# A minibinder against an IPExxxVDY family protein

The target was an IPExxxVDY family protein from Flavobacteriales, or possibly one domain of it.

Target sequence: MLHTLEWEYEPDYELFGLSSTFGCHRLAWSMNKAFGWSMCCDQDVVSTHGRETETVHPSMRYVSEADGVAVTLVLNRLAEGMLLEGVSGLDYLVLLNHHELAAHEFLAQLRQLREVSYAMALDPEASGAIEPLSVFD

Starting binder, 75 residues: SDELEYFRTKLTKEEFEEVIKVAKEEGVKEALELFKKYAKSSLAFREEYKDPDVLEDKVDQLAFEFEEVLEELLQ

Here is the predicted structure of the unmutated complex.
């Protein structure tokens, strides 16, 4: 049998979760200042968590070929439900594709923000992020 | 400017571009009404300010602040 190249769902972003009591505009603004980004409101993400009522999650996004970055901030926690149920302790998700900024450097800088009380790296597949966040692929 | 970028975060890219276009073609007052319309309909704002009266007040405050920025931009 000839080997057939299979498509694998491999995101081209790194995924992070963070905890914050601040709204997404304030958090995005703080991140913009810290990293030199210009995130603004982007498409909402619809949850497929299987409850009777779907949840709709706002996002903030910045894409710059000049800066070599694509970053998205998504509100994970709503009163109505979580976008990713497996990461219920995290208020926000961050998708980052950045050629010059290593994950550990990004986490260290996130943790310095006044608005961020906790941050960690996530595995997109293990956290169930691949399908719901594929709109940003 | 830093001030302009602050207000850009409040809308989608397309919404903000339309607000700026309206400001140039119709005037600052018309642009501010459009800005308030988009901000009040924003899911991010509605999630942050669940009380409609608080949301209205916050959006009005932002529009007041944005007016000065728009006037400077159009000079």
């Amino acid at each position: 049998m000839l080997h057939t190249l299979e498509w694998e769902y491999e995101p081209d972003y790194e995924l992070f979760g963070l905890s914050s009591t601040f709204g997404c505009h304030r958090l995005a603004w703080s991140m913009n200042k810290a990293f030199g980004w210009s995130m603004c409101c982007d498409q909402d993400v619809v949850s497929t968590h299987g409850r009777e009522t779907e949840t709709v999650h706002p996002s903030m996004r910045y894409v710059s070929e000049a800066d070599g970055v694509a970053v998205t901030l998504v509100l994970n926690r709503l009163a109505e439900g979580m976008l990713l149920e497996g990461v219920s302790g995290l208020d926000y998700l961050v998708l980052l594709n950045h050629h010059e900024l290593a994950a550990h450097e990004f986490l260290a800088q996130l943790r310095q923000l006044r608005e961020v009380s906790y941050a960690m790296a996530l595995d997109p597949e293990a956290s169930g992020a691949i399908e719901p966040l594929s709109v940003f692929d | 400017s830093d001030e302009l970028e602050y207000f850009r975060t409040k809308l989608t890219k397309e919404e903000f571009e339309e607000v700026i276009k309206v400001a140039k073609e119709e005037g600052v007052k018309e642009a501010l009404e459009l800005f308030k319309k988009y901000a009040k309909s924003s899911l991010a704002f509605r999630e942050e300010y669940k009380d409609p009266d608080v949301l209205e007040d916050k959006v009005d405050q932002l529009a007041f602040e944005f007016e000065e920025v728009l006037e400077e931009l159009l000079q």

The target's site comprised a helix bearing His25 and Trp29, strands bearing Cys41, Val56 and His57, and loop residues including Asp44, Pro58 and Leu78. All structures and binding effects were computed from models, and none was measured.

## Contacts around the target's His25 and Cys41

Round 1 put arginine in place of the binder's Lys10, histidine in place of Glu47 and isoleucine in place of Glu48. The old residues touched the target's His25, Leu75 and Leu78, and Gly23, respectively. The mutations made for an essentially unchanged binder in the prediction and were dropped. Arg10 kept His25, while His47 met Pro58 and Leu78.

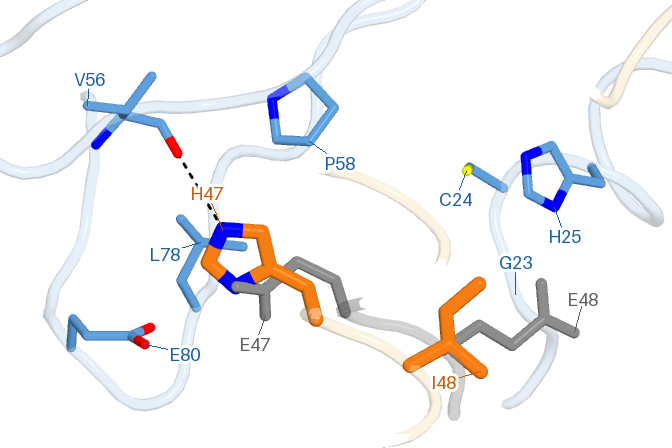
Histidine in place of Glu47 and isoleucine in place of Glu48 near the target's Gly23 and Leu78, with old side chains gray, new ones orange and target residues blue. Dashes in these pictures mark polar contacts in a single prediction; some don't hold up in repeat predictions, and the text doesn't count them.

Round 2 put phenylalanine in place of Tyr6, isoleucine in place of Leu11 and histidine in place of Lys13. Tyr6 lay against the target's Trp29, Leu11 shared a backbone hydrogen bond with Cys41, and Lys13 grazed Cys40 and Cys41. The set was predicted to reduce affinity. Phe6 kept Trp29, but Ile11 lost the hydrogen bond, a possible cause.

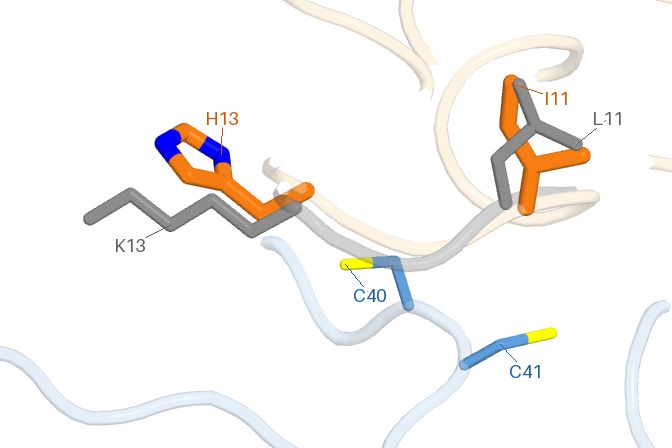
Isoleucine in place of Leu11 and histidine in place of Lys13, by the target's Cys40 and Cys41.

Round 3 put methionine in place of Tyr6, asparagine in place of Lys10 and threonine in place of Ala44, replacing contacts with the target's Trp29 (Tyr6) and His25 (the others). Predicted binding was sharply reduced. The variant could not be placed reliably, leaving the cause unresolved.

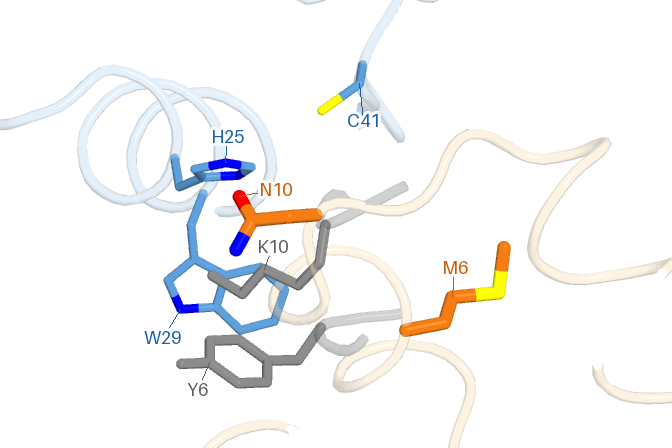
Methionine in place of Tyr6 and asparagine in place of Lys10, overlaid on the earlier pose by the target's His25 and Trp29.

Round 4 put leucine in place of Lys10, lysine in place of Glu48 and proline in place of Lys50. These had touched the target's His25, Gly23 and, faintly, Glu80, respectively. This form performed better in the model and became the best design so far. Leu10 and Tyr6 both met His25, while Lys48 and Pro50 made no lasting contact. Nonpolar cover may have suited the histidine ring, although no mutation was tested alone.

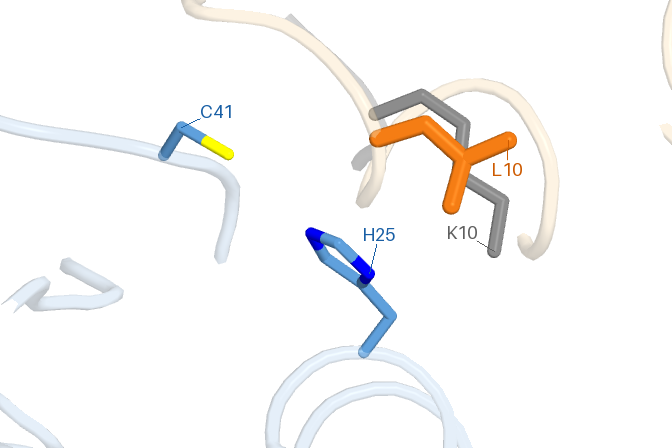
Leucine in place of Lys10, with the target's His25 and Cys41.

## The binder's fourth helix and its neighbors

Round 5 put isoleucine in place of Leu32, proline in place of Leu43 and serine in place of Ala44. Leu32 had no stable target contact, Leu43 spanned the target's Asp44, Val56, His57 and Pro58, and Ala44 touched Pro58. The variant showed a predicted loss in affinity. Ser44 hydrogen-bonded to His25, but Pro43 retained only Asp44, suggesting that proline covered too little of the patch.

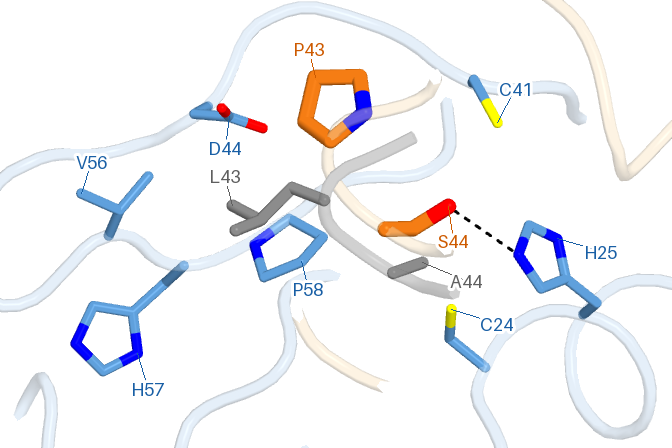
Proline in place of Leu43 and serine in place of Ala44, near the target's His25, Asp44 and Pro58.

Round 6 put valine in place of Glu5, which brushed the target's Trp29 and Ser38, and glycine in place of Ala44, which touched Pro58. Computed binding was down steeply. Val5 met Trp29, whereas Gly44 only skimmed the surface. Removing alanine's methyl group may have weakened both packing and helix.

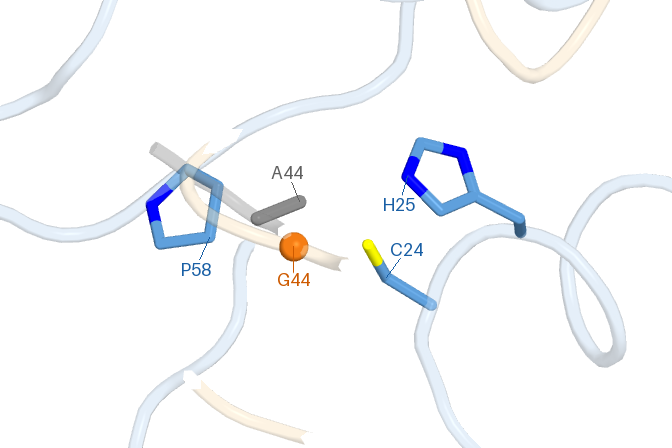
Glycine in place of Ala44, by the target's Cys24, His25 and Pro58.

Round 7 put valine in place of Glu47 and glutamate in place of Lys48. Glu47 touched the target's Leu78 near the like-charged Glu80, and Lys48 had no lasting partner. The pair made for a better predicted binder, which became the best design so far. Val47 kept Leu78, Glu48 brushed Gly23 and His25, and Ala44 regained His25. Valine plausibly matched the leucine while removing repulsion, though histidine had also removed that charge in round 1 without a net gain.

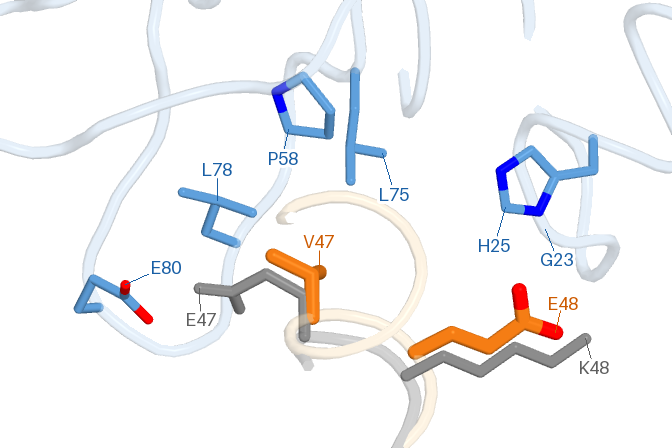
Valine in place of Glu47 and glutamate in place of Lys48, near the target's Gly23, Leu78 and Glu80.

Round 8 put arginine in place of Asp2, methionine in place of Leu43 and valine in place of Phe45. Asp2 grazed the target's Trp29, Leu43 covered the Val56 patch, and Phe45 lay against His25. The set was predicted to reduce affinity greatly. Met43 left the patch, Val45 moved to Pro58 and Ala44 lost its contacts, suggesting a badly seated helix.

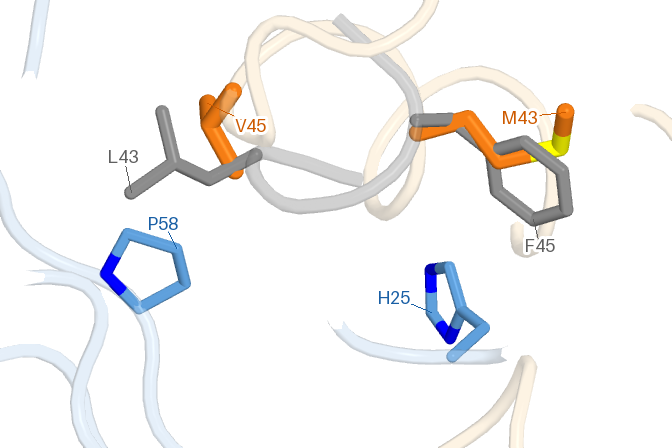
Methionine in place of Leu43 and valine in place of Phe45, with the old binder overlaid on the new pose by the target's His25 and Pro58.

Round 9 put threonine in place of Glu5, which brushed the target's Trp29 and Ser38, and isoleucine in place of Leu11, backbone partner of Cys41. Modelled binding was severely reduced. No dependable pose emerged to explain this, although Ile11 had also accompanied a loss in round 2.

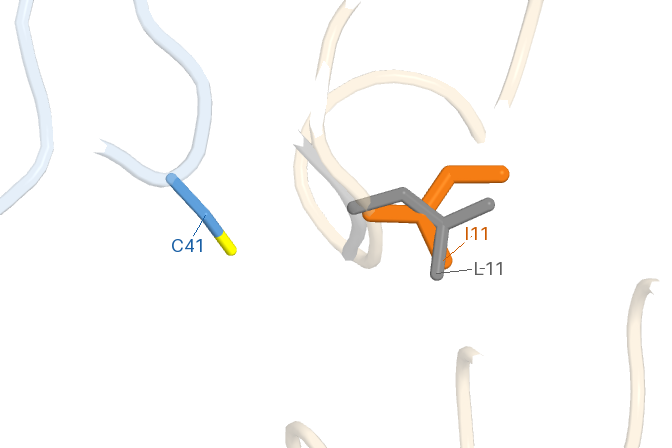
Isoleucine in place of Leu11, by the target's Cys41.

Round 10 put lysine in place of Ala44, which touched the target's His25 and Pro58, and aspartate in place of Glu48, which brushed Gly23 and His25. This form performed far worse in the model. The binder shifted, both new residues disengaged, and Leu43 lost most of its patch. Lysine was probably too large for alanine's space.

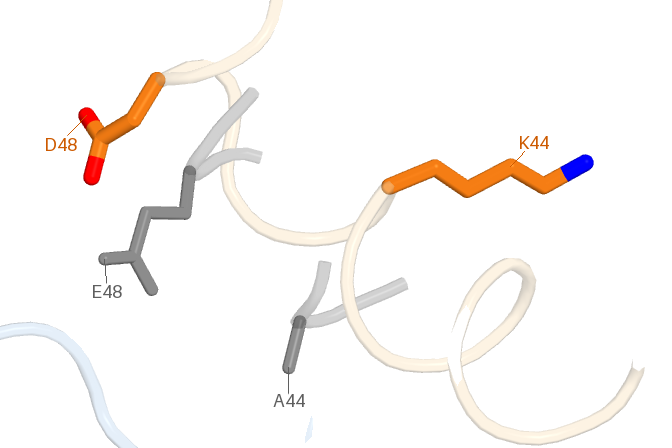
Lysine in place of Ala44 and aspartate in place of Glu48, with the old binder overlaid on the new pose.

Round 11 put asparagine in place of Asp2, tyrosine in place of Ala44 and isoleucine in place of Val47. These had touched the target's Trp29 (lightly), His25 and Pro58, and Leu78, respectively. A large loss in affinity was predicted. Asn2 hydrogen-bonded to Trp29 and Ile47 kept Leu78, but Tyr44 found no partner and Leu43 again lost most contacts, consistent with crowding at position 44.

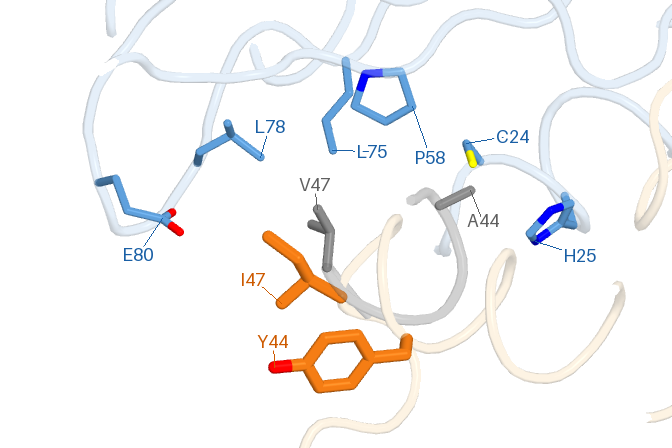
Isoleucine in place of Val47 and tyrosine in place of Ala44, near the target's His25, Pro58 and Leu78.

Round 12 put valine in place of Leu11, serine in place of Ala44 and leucine in place of Phe45. Leu11 bonded to the target's Cys41, while both others touched His25. Predicted binding was down markedly. Val11 preserved the backbone bond, but the binder shifted and both helix positions left His25. Even small substitutions there seemed able to unseat Leu43, which largely disengaged.

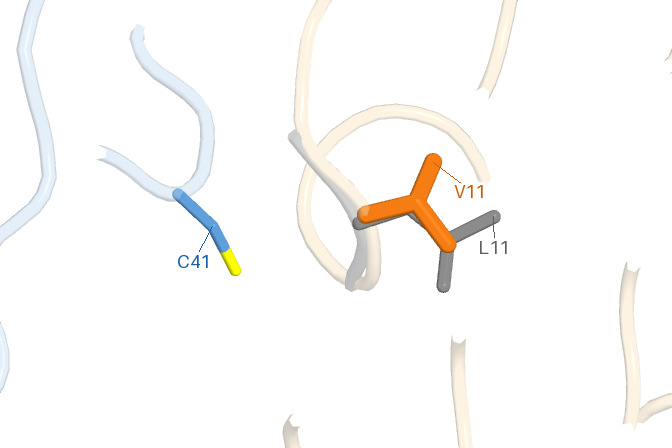
Valine in place of Leu11, by the target's Cys41.

Round 13 put lysine in place of Leu43, on the target's Val56 patch, and arginine in place of Glu48, near Gly23 and His25. The pair made for a roughly unchanged predicted binder and was not retained. Lys43 kept Asp44, Val56 and Pro58 and formed a salt bridge with Glu80, perhaps offsetting the loss of His57. Arg48 remained peripheral.

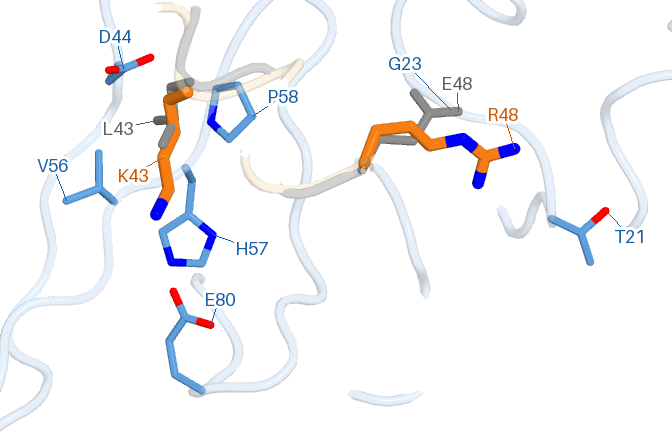
Lysine in place of Leu43 and arginine in place of Glu48, near the target's Gly23, Val56 and Glu80.

## The binder's first helix and the loop at Ser42

Round 14 put valine in place of Glu5, near the target's Trp29 and Ser38, and arginine in place of Thr9, which rested against Trp29. The pair was predicted to reduce affinity substantially. Val5 made no lasting contact, while Arg9 touched Trp29 and Cys40 and hydrogen-bonded to the His25 and Cys41 backbones. These added contacts did not explain the loss.

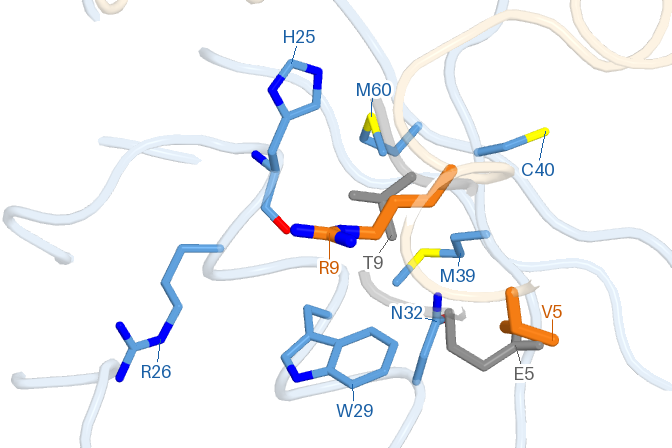
Arginine in place of Thr9 and valine in place of Glu5, near the target's His25, Trp29 and Cys40.

Round 15 put valine in place of Ser42, serine in place of Ala44 and aspartate in place of Glu48. Ser42 grazed the target's Cys41, Ala44 touched His25 and Pro58, and Glu48 brushed Gly23 and His25. Computed binding was greatly reduced. Without a trustworthy pose, no single mutation could be blamed.

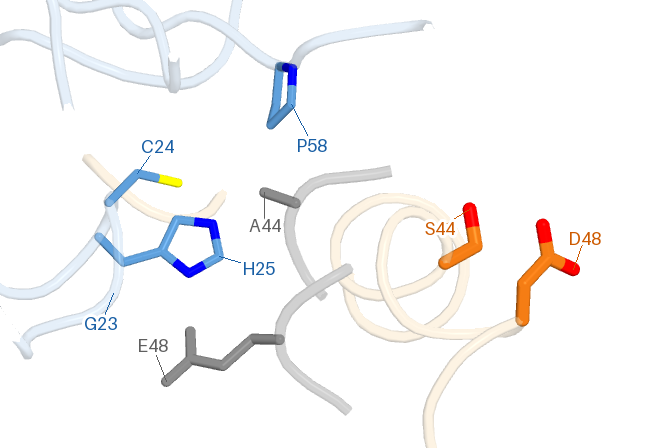
Aspartate in place of Glu48 and serine in place of Ala44, overlaid on the earlier pose by the target's His25 and Pro58.

Round 16 put methionine in place of Thr9, isoleucine in place of Ser42 and glutamine in place of Glu48. Thr9 touched the target's Trp29, while the others skimmed Cys41 and the Gly23 region, respectively. This form performed much worse in the prediction, and its placement was uncertain. Branched side chains may have disturbed the loop at position 42, both here and in round 15.

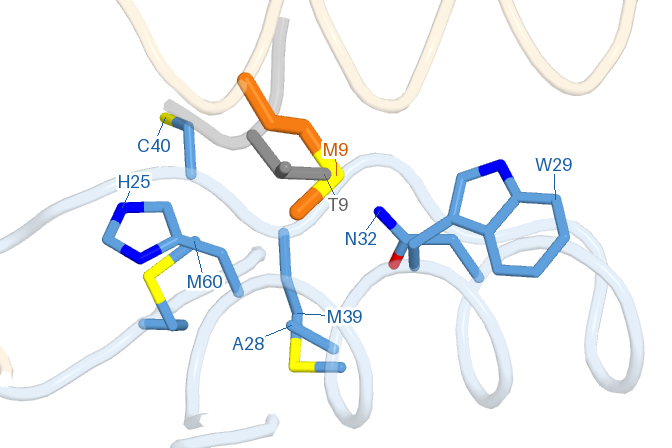
Methionine in place of Thr9, near the target's His25, Trp29 and Met60.

Round 17 put threonine in place of both Leu10 and Ala44, which touched the target's His25. The variant showed a large predicted loss in affinity and no reliable pose. Threonine's branching may have suited neither helical position.

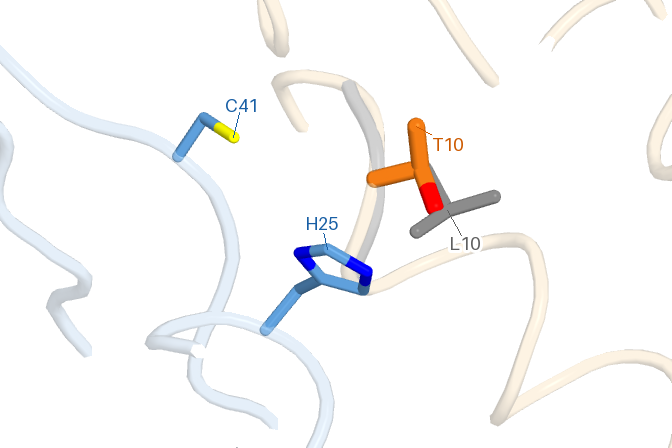
Threonine in place of Leu10, by the target's His25 and Cys41.

## The interface as a whole

The best design overall came from round 7 and was predicted to bind far better than the start, with a confidently modelled interface. It carried leucine in place of Lys10, valine in place of Glu47 and proline in place of Lys50.

Final binder: SDELEYFRTLLTKEEFEEVIKVAKEEGVKEALELFKKYAKSSLAFRVEYPDPDVLEDKVDQLAFEFEEVLEELLQ

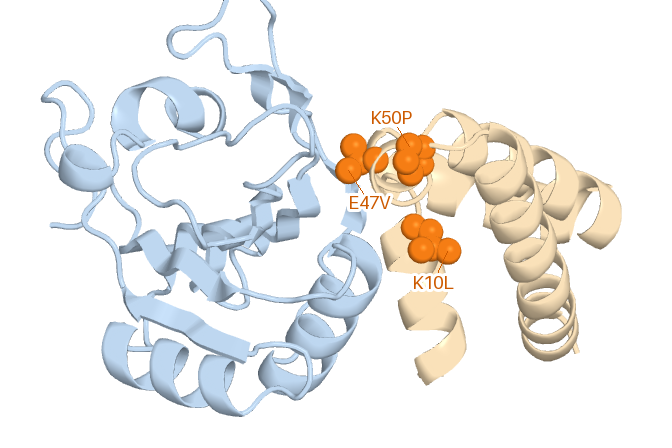
The final complex, with the target pale blue, the binder pale orange and side chains differing from the start as orange spheres.

The predictions favored surrounding the target's His25 with the binder's aromatic Tyr6 and Phe45, nonpolar Leu10 and small Ala44, while Tyr6 and Thr9 covered Trp29. Binder Leu11 and Thr12 held the target's Cys41 through a backbone hydrogen bond and packing, respectively. Position 43 needed to cover the Val56 patch, as leucine or lysine did, and an uncharged valine at 47 suited the target's Leu78 beside Glu80.

The predictions disfavored replacing the binder's Ala44, since every variant doing so lost ground. Replacing Glu5, Thr9 or Phe45, branching near the backbone at 11 or 42, and proline or methionine at 43 also accompanied losses. Because mutations always came in groups, each of these preferences remained an inference.